# Designing a nanobody against a bacterial winged helix-turn-helix domain-containing protein

Target sequence: MFKERREYMTELNPFKDNDPAIIQRLVFNLLNKGGKYSSADISIKLHISDPRGHIAKLRQKGVPILDEWCVSELGNRYKRYFIL

Starting nanobody, numbered sequentially along the chain: QVQLVETGGGSVQAGDSLTLSCAASERFDSFEHLGWYRQVPGKEREPVAALMPKTDKTNYADSVEGRFTISRDNAKNTMYLRMSSLKPEDTAVYYCAAQRADDDGDGEDYWGQGTQVTVSS

The two are predicted to dock like this:
Amino acid sequence: MFKERREYMTELNPFKDNDPAIIQRLVFNLLNKGGKYSSADISIKLHISDPRGHIAKLRQKGVPILDEWCVSELGNRYKRYFIL
Amino acid sequence: QVQLVETGGGSVQAGDSLTLSCAASERFDSFEHLGWYRQVPGKEREPVAALMPKTDKTNYADSVEGRFTISRDNAKNTMYLRMSSLKPEDTAVYYCAAQRADDDGDGEDYWGQGTQVTVSS
């Protein structure tokens, strides 16, 4: 599943050449290469404090970011984000 | 509470087409994404197709791209999955789903009951 997405870089890129949204580009690139990430995963990997704000902006740009509920080892529900 | 009801499942032969419908009790415009998922016994439910109501942009799992089409009819509050060139590996229970945006504070997923699709070789 995710190996094929990595091999075929999709043209889901919402950014024009002069778009200054650097953090949103990093979040997009992470999700677009495949995998499912919680907001905590994104924060740690990209060293940012509020990934959900950036995810909302990407969605406004038309990126089809999906989410699903998961249960942590401690029993708490949380969401993971992904692109098909 | 939002209610989603799938119809259109059934048994067909490989190569056939089938269209699933999902009627909603509310308008789709308030949702962040709509989608179709499927589940094979003993496996996890997997996403198949997605539609973003605000942009009408669609996205598909690699295994169905080019064969399946997600669409909607806002007047009927109904979304569809048109499945063509069906294969035995498409056999599954298909679910429709709708998700509100996280920033609205709702966050809940809404799921239909599922409809069986069986594709014989």

All structures and binding effects here are computed predictions, not experimental findings.

## Candidate 1

Q: Before I order Ala50Leu + Met52Ile, is it predicted to hurt binding?

A: Yes, predicted binding suffers. In the starting binder's CDR2, Ala50 rests against target Leu66 and Met52 against target Pro64. The candidate has no reliable pose, perhaps because branched side chains fit these hydrophobic spots poorly.

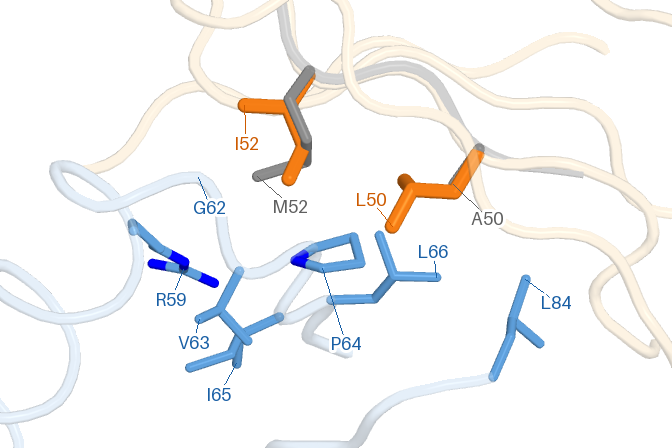
Met52Ile and Ala50Leu on the earlier pose near target Pro64 and Leu66, with old side chains gray, new ones orange and target residues blue. Here and below, any dashes link polar atoms that lie close in one sampled model; a bond that most other predictions lack is treated as absent in the text.

## Candidate 2

Q: Is the binder improved by Glu32Arg + His33Tyr + Gln99Ser?

A: It appears not; predicted binding worsens. Binder Glu32 forms a salt bridge with target Arg59, His33 touches target Leu66, and Gln99 grazes target Asp67. The new pose is uncertain, but swapping an attractive charge pair for two positive charges is a plausible cost.

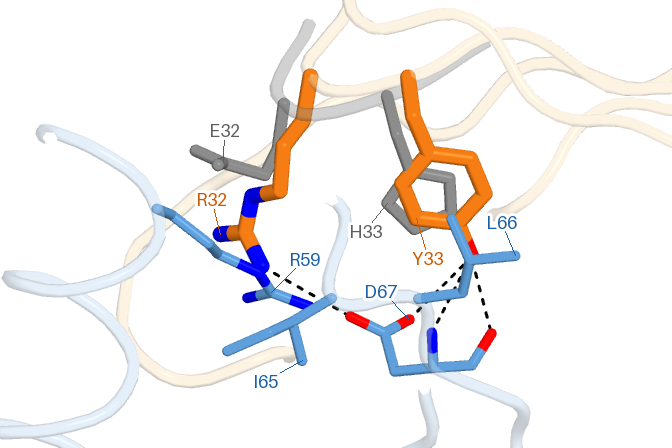
His33Tyr and Glu32Arg near target Arg59, Leu66 and Asp67.

## Candidate 3

Q: Does Glu32Trp + Met52Glu + Gly107Asp push affinity up or down?

A: Down, in the prediction, and the binder cannot be placed reliably. The changes remove the acid paired with target Arg59, put a charge by hydrophobic target Pro64, and replace a CDR3 glycine whose backbone hydrogen-bonds to target Trp69 and Lys79. Any could matter.

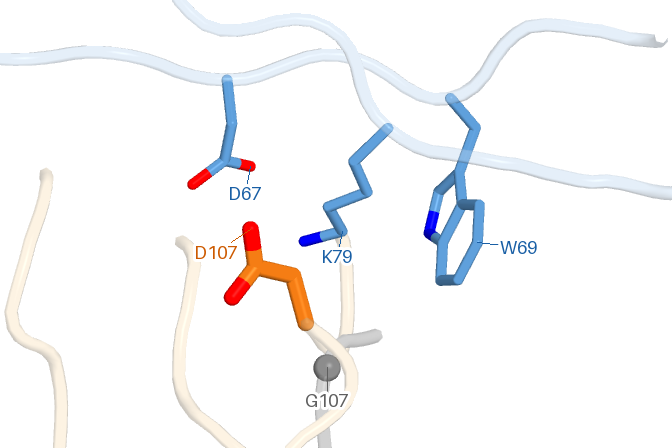
Gly107Asp on the earlier pose, near target Asp67, Trp69 and Lys79.

## Candidate 4

Q: How does Asp102Ser + Gly107Pro + Asp109Glu look for binding?

A: Poor; predicted binding deteriorates. Both binder aspartates form salt bridges with target Lys79, and Asp102 also hydrogen-bonds to target Tyr81. Serine drops a charge, glutamate lengthens the reach, and proline stiffens the backbone and lacks an amide hydrogen. Together they may upset CDR3, though no clear pose emerges.

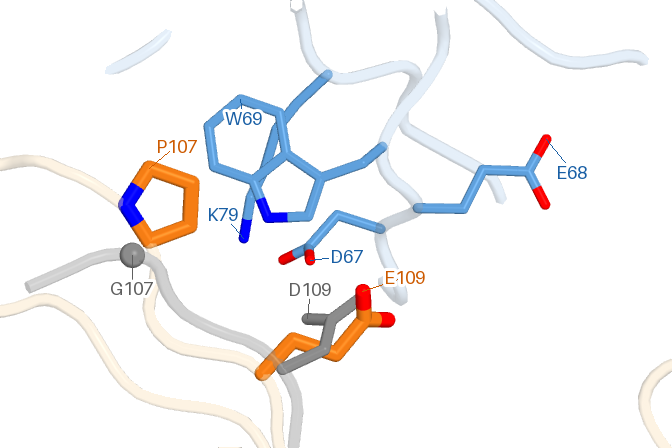
Asp109Glu and Gly107Pro on the earlier pose, near target Trp69 and Lys79.

## Candidate 5

Q: Should I expect Glu32Arg + Gln99Gly + Glu108Ser to hurt binding?

A: Yes, modelled binding weakens, and the placement is unreliable. In the starting binder, Gln99 only brushes target Asp67 and Glu108 has no consistent partner. That makes the charge reversal facing target Arg59 the likeliest suspect.

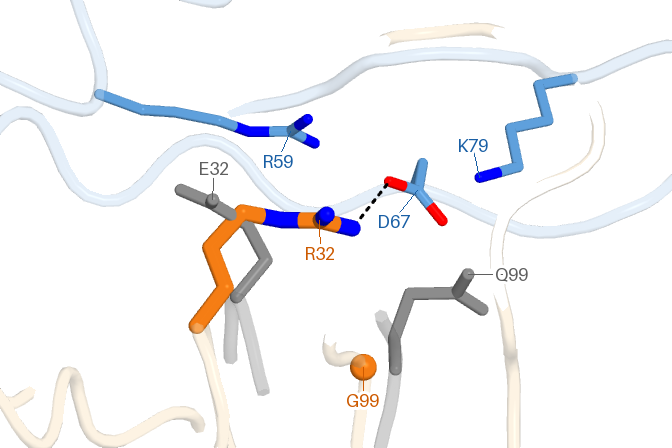
Glu32Arg and Gln99Gly near target Arg59, Asp67 and Lys79.

## Candidate 6

Q: Does His33Trp + Asp103Val + Gly107Tyr improve the binder?

A: Apparently not; computed binding drops, with no dependable pose. Binder Asp103 has no regular contact to lose. Tryptophan may be too large where His33 meets target Leu66, or tyrosine may disturb the glycine's backbone bonds to target Trp69 and Lys79.

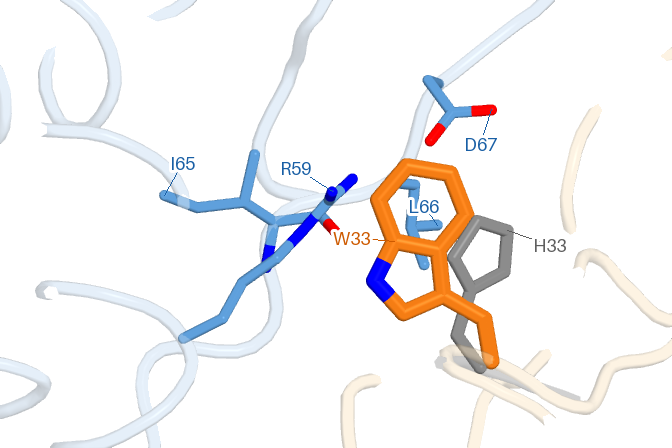
His33Trp on the earlier pose, near target Arg59, Leu66 and Asp67.

## Candidate 7

Q: Which way does His33Tyr + Gln99Arg move affinity?

A: Up, by a large predicted margin. Binder Tyr33 keeps histidine's contact with target Leu66, adds one with Arg59, and hydrogen-bonds to the backbone of Asp67. Binder Arg99 forms a salt bridge with that same aspartate, which glutamine hardly reached.

Target Asp67 is thus held by both backbone and side chain, a likely source of the gain, though neither change is tested alone. Both carry forward in the best design so far.

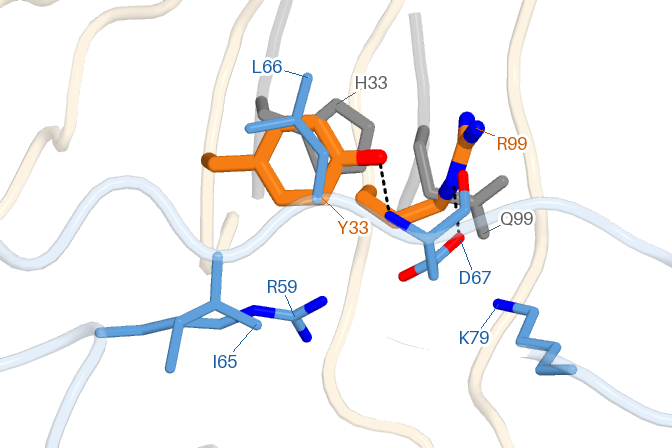
His33Tyr and Gln99Arg near target Arg59, Leu66 and Asp67.

## Candidate 8

Q: What is the outlook for Glu32Arg + Tyr33His?

A: Poor; predicted binding falls sharply and the pose becomes uncertain. Histidine is probably too short for tyrosine's hydrogen bond to the backbone of target Asp67, while arginine removes the salt bridge to target Arg59.

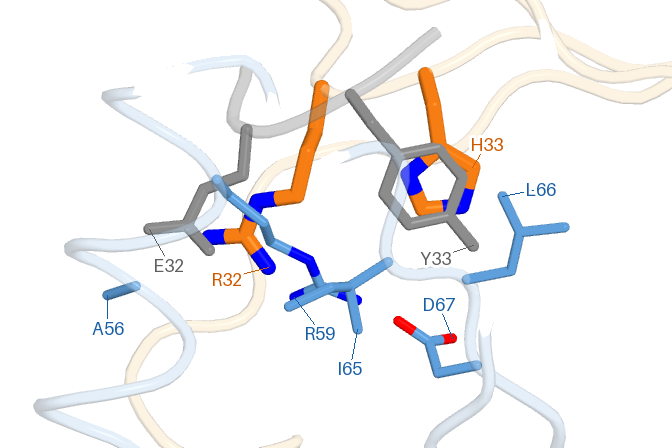
Tyr33His and Glu32Arg near target Arg59, Leu66 and Asp67.

## Candidate 9

Q: Before Met52Tyr + Thr55Glu goes on the order sheet, would it hurt binding?

A: Yes, badly, according to the model. Binder Met52 now lies along target Arg59, Gly62, Val63 and Pro64, with Thr55 against target Lys61 and Gly62. Glutamate could suit the lysine, but a rigid ring may not follow this surface as methionine does. No trustworthy pose settles it.

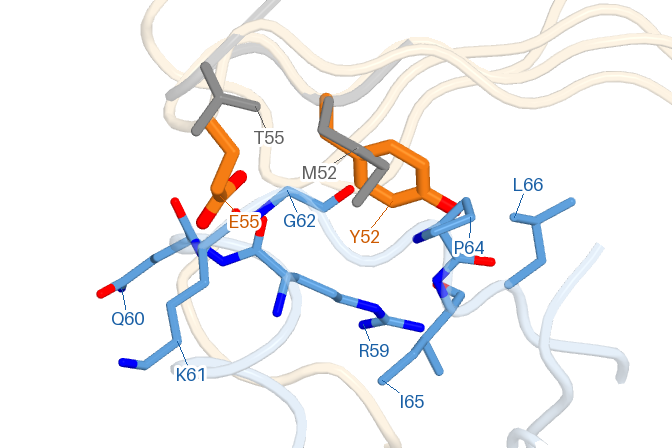
Met52Tyr and Thr55Glu on the earlier pose, near target Lys61, Gly62 and Pro64.

## Candidate 10

Q: Is the binder improved by Arg99Tyr + Asp103Asn?

A: It appears not; predicted binding is much worse, with no settled placement. Neutral tyrosine cannot replace binder Arg99's salt bridge to target Asp67. That seems the bigger loss, since binder Asp103 only skims target Arg52.

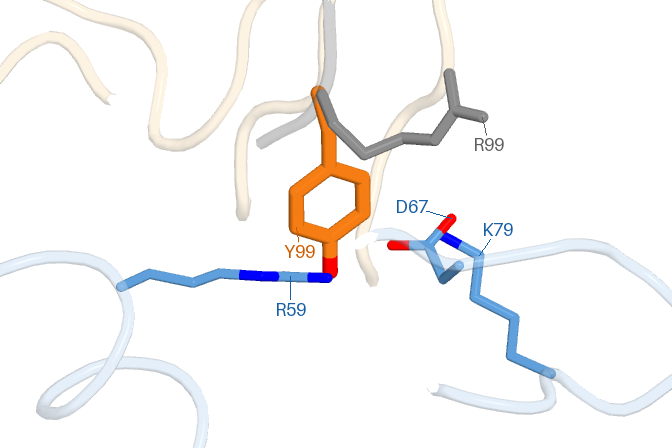
Arg99Tyr on the earlier pose, near target Arg59, Asp67 and Lys79.

## Candidate 11

Q: Does Ala50Asn + Met52Phe + Asn59Trp raise or lower affinity?

A: It lowers predicted affinity steeply and leaves the pose in doubt. Binder Ala50 meets target Leu66, Met52 and Asn59 touch target Pro64, and Asn59 hydrogen-bonds to the backbone of target Leu84. A polar group by the leucine and two bulky aromatics may spoil that fit.

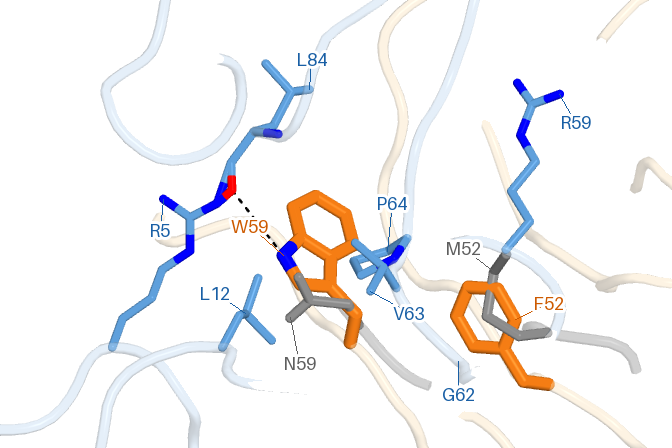
Met52Phe and Asn59Trp near target Gly62, Pro64 and Leu84.

## Candidate 12

Q: How does Glu32Arg + Lys57Ile look for binding?

A: Poor; modelled binding deteriorates greatly. Binder Arg32 still touches target Arg59, but the salt bridge gives way to like charges near both Arg59 and Lys79. Binder Tyr33 and Met52 also lose contact with that target arginine. Binder position 57 trades target Gly62 for Pro64, a sensible partner for isoleucine, so repulsion is the likelier explanation.

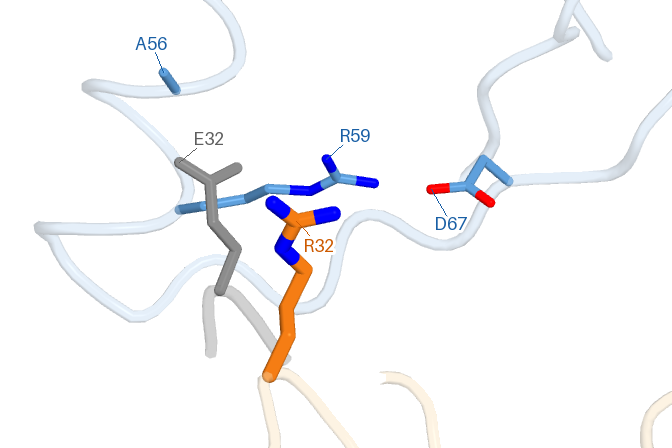
Glu32Arg near target Ala56, Arg59 and Asp67.

## Candidate 13

Q: Would ordering Tyr33Phe + Thr55Ile cost me any binding?

A: Yes, a great deal is predicted to go, and the pose is unclear. Phenylalanine keeps the ring but lacks the hydroxyl that probably bonds to the backbone of target Asp67. Isoleucine also removes a polar group beside target Lys61 and Gly62, so the two effects cannot be separated.

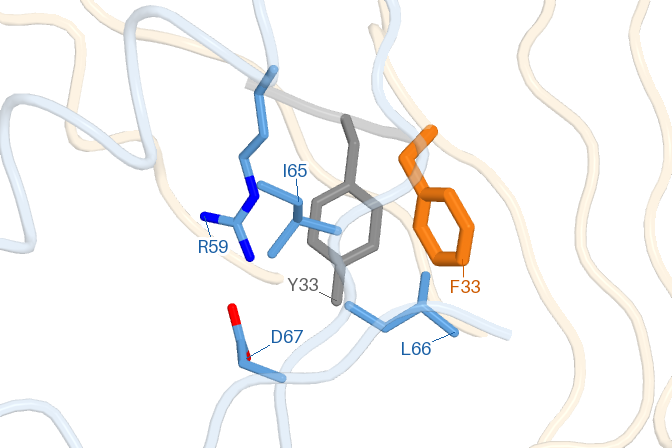
Tyr33Phe near target Arg59, Leu66 and Asp67.

## Candidate 14

Q: Does Glu32Leu + Asp103Leu make a better binder?

A: It seems not; computed binding is far weaker, without a credible pose. Two binder acids disappear, one paired with target Arg59 and one just reaching target Arg52. Losing both may reduce attraction to this basic surface.

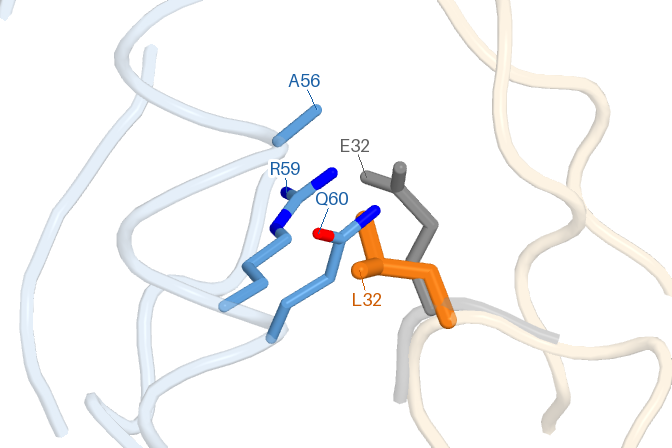
Glu32Leu on the earlier pose, near target Ala56, Arg59 and Gln60.

## Candidate 15

Q: Does Glu32Leu + Arg100Ser + Gly105Tyr push affinity up or down?

A: Up, in the prediction, and the binder shifts its pose. Its Leu32 lies against target Arg59 without the salt bridge. Its Tyr105 meets target Arg52, where glycine had no lasting contact; aromatic rings often pair well with arginine. Neither Arg100 nor Ser100 steadily touches the target, though the change removes a positive charge.

Since candidate 14 also has Leu32, its effect may depend on the accompanying changes. All three join the best design so far.

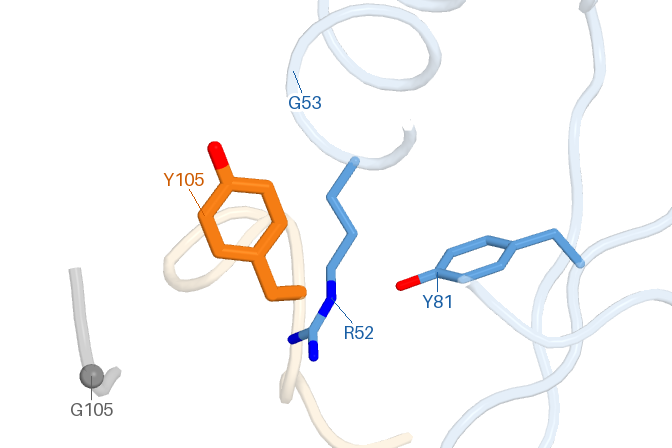
Gly105Tyr near target Arg52, Gly53 and Tyr81, with the old binder laid onto the new pose.

## Candidate 16

Q: What are the prospects for Leu32Asp + Tyr33Val + Gly107Arg?

A: Poor; predicted binding drops heavily and no firm pose remains. Aspartate might suit target Arg59, but valine gives up the tyrosine that meets target Leu66 and Asp67. Arginine also brings positive charge where binder Gly107's backbone bonds to target Lys79.

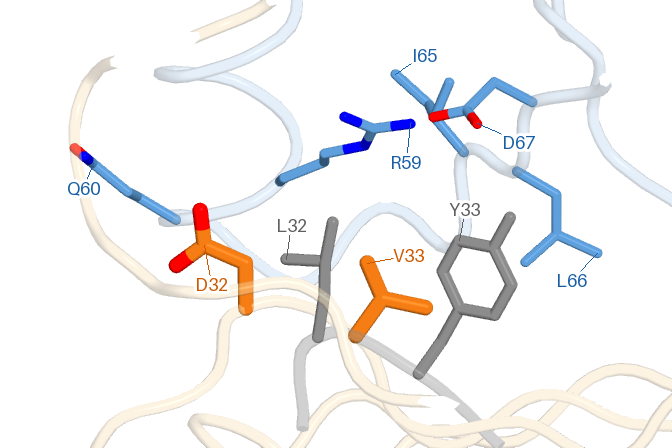
Tyr33Val and Leu32Asp near target Arg59, Leu66 and Asp67.

## Candidate 17

Q: Before I order Leu32Arg + Lys57Ile + Arg99Gln, is it expected to hurt binding?

A: Yes, predicted binding suffers severely. Binder Arg32 sets a like charge against target Arg59, and Gln99 offers target Asp67 a hydrogen bond in place of a salt bridge. Binder Gly107 and Glu108 lose their bonds to target Lys79 and Trp69, respectively. These costs apparently outweigh binder Ile57's new packing against target Gly62 and Pro64.

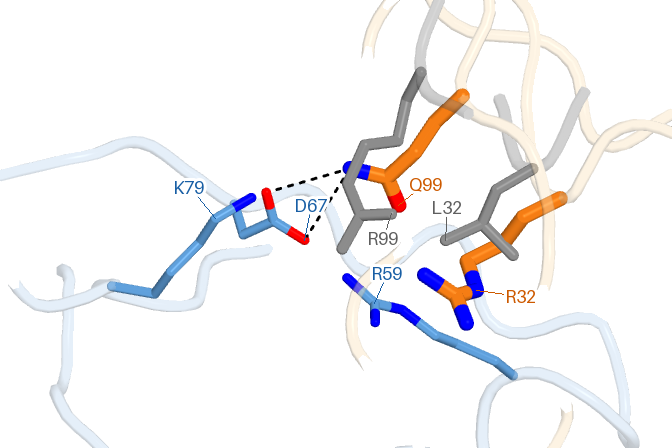
Arg99Gln and Leu32Arg near target Arg59, Asp67 and Lys79.

## Candidate 18

Q: Is the binder improved by Pro53Val + Lys57Ile?

A: It appears so; predicted binding strengthens. Binder Lys57 scarcely reaches target Gly62, whereas isoleucine settles against both Gly62 and Pro64, an uncharged patch suited to a hydrophobic side chain. Binder Gly107 also gains a backbone hydrogen bond to target Trp69.

Binder position 53 has no stable contact before or after, but replacing proline could help indirectly through loop shape. Both changes carry forward.

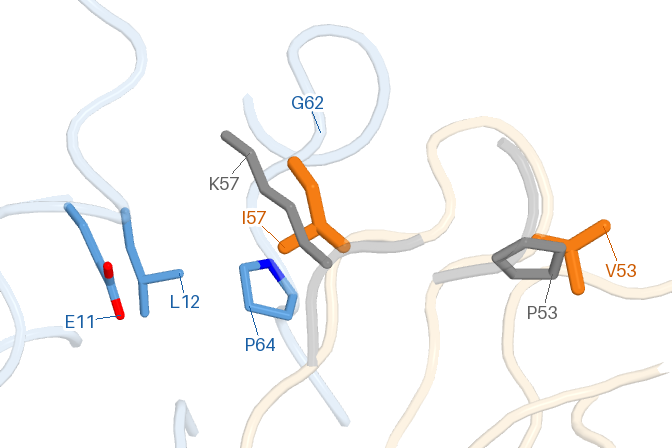
Lys57Ile and Pro53Val near target Leu12, Gly62 and Pro64.

## Candidate 19

Q: Which way does Tyr33Ser + Arg99His move affinity?

A: Far down, by prediction, with the placement unresolved. Serine lacks the ring that meets target Leu66 and the reach for the backbone of target Asp67. Histidine is shorter than arginine and mostly neutral, so the salt bridge to that aspartate probably goes too.

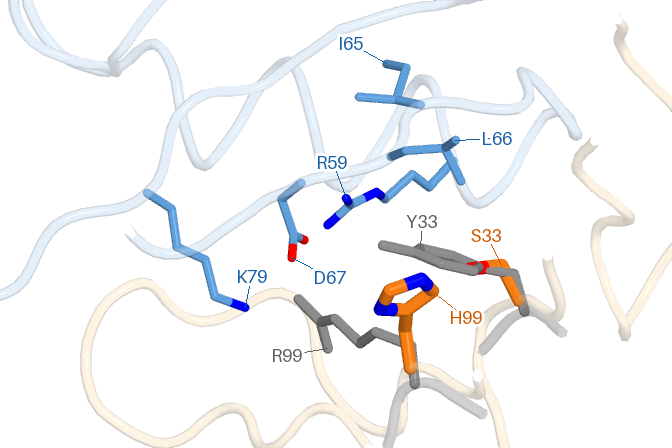
Arg99His and Tyr33Ser near target Arg59, Leu66 and Asp67.

## What this target wants from a binder

The best design overall is candidate 18, with a confidently modelled interface and far better predicted binding than the start.

Final sequence: QVQLVETGGGSVQAGDSLTLSCAASERFDSFLYLGWYRQVPGKEREPVAALMVKTDITNYADSVEGRFTISRDNAKNTMYLRMSSLKPEDTAVYYCAARSADDDYDGEDYWGQGTQVTVSS

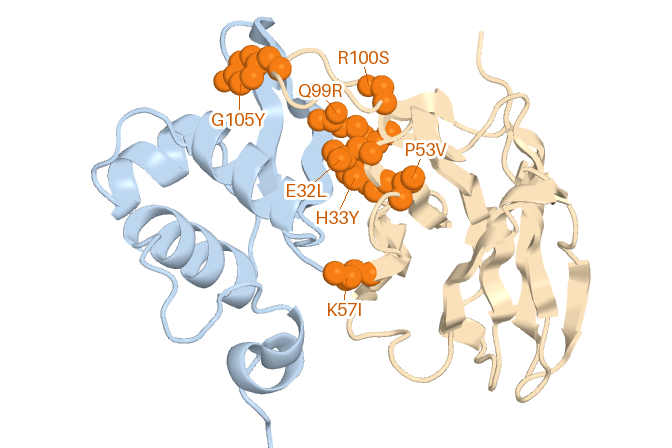
The final complex, with the target pale blue, the binder pale orange and side chains that differ from the start as orange spheres.

The predictions favor holding the target's strand at Leu66 and Asp67 with binder Tyr33, which supplies a ring and a hydrogen bond, and Arg99, which supplies a positive charge despite nearby target Arg59 and Lys79. Every candidate replacing either fares much worse, though always alongside other changes.

They also favor nonpolar packing by binder Ala50 on target Leu66, Met52 and Ile57 on target Pro64, and framework Pro47 on target Phe82 and Leu84. Binder Asn59 adds a hydrogen bond to that last leucine's backbone. In CDR3, the favored design has Tyr105 against target Arg52, Gly107's backbone bonded to target Trp69 and Lys79, and acidic Glu108 engaging target Trp69 and Arg77.

Facing target Arg59, binder position 32 can be glutamate or, in the right company, leucine. The predictions argue against arginine there, against aromatics at binder position 52, and against replacing binder Gly107.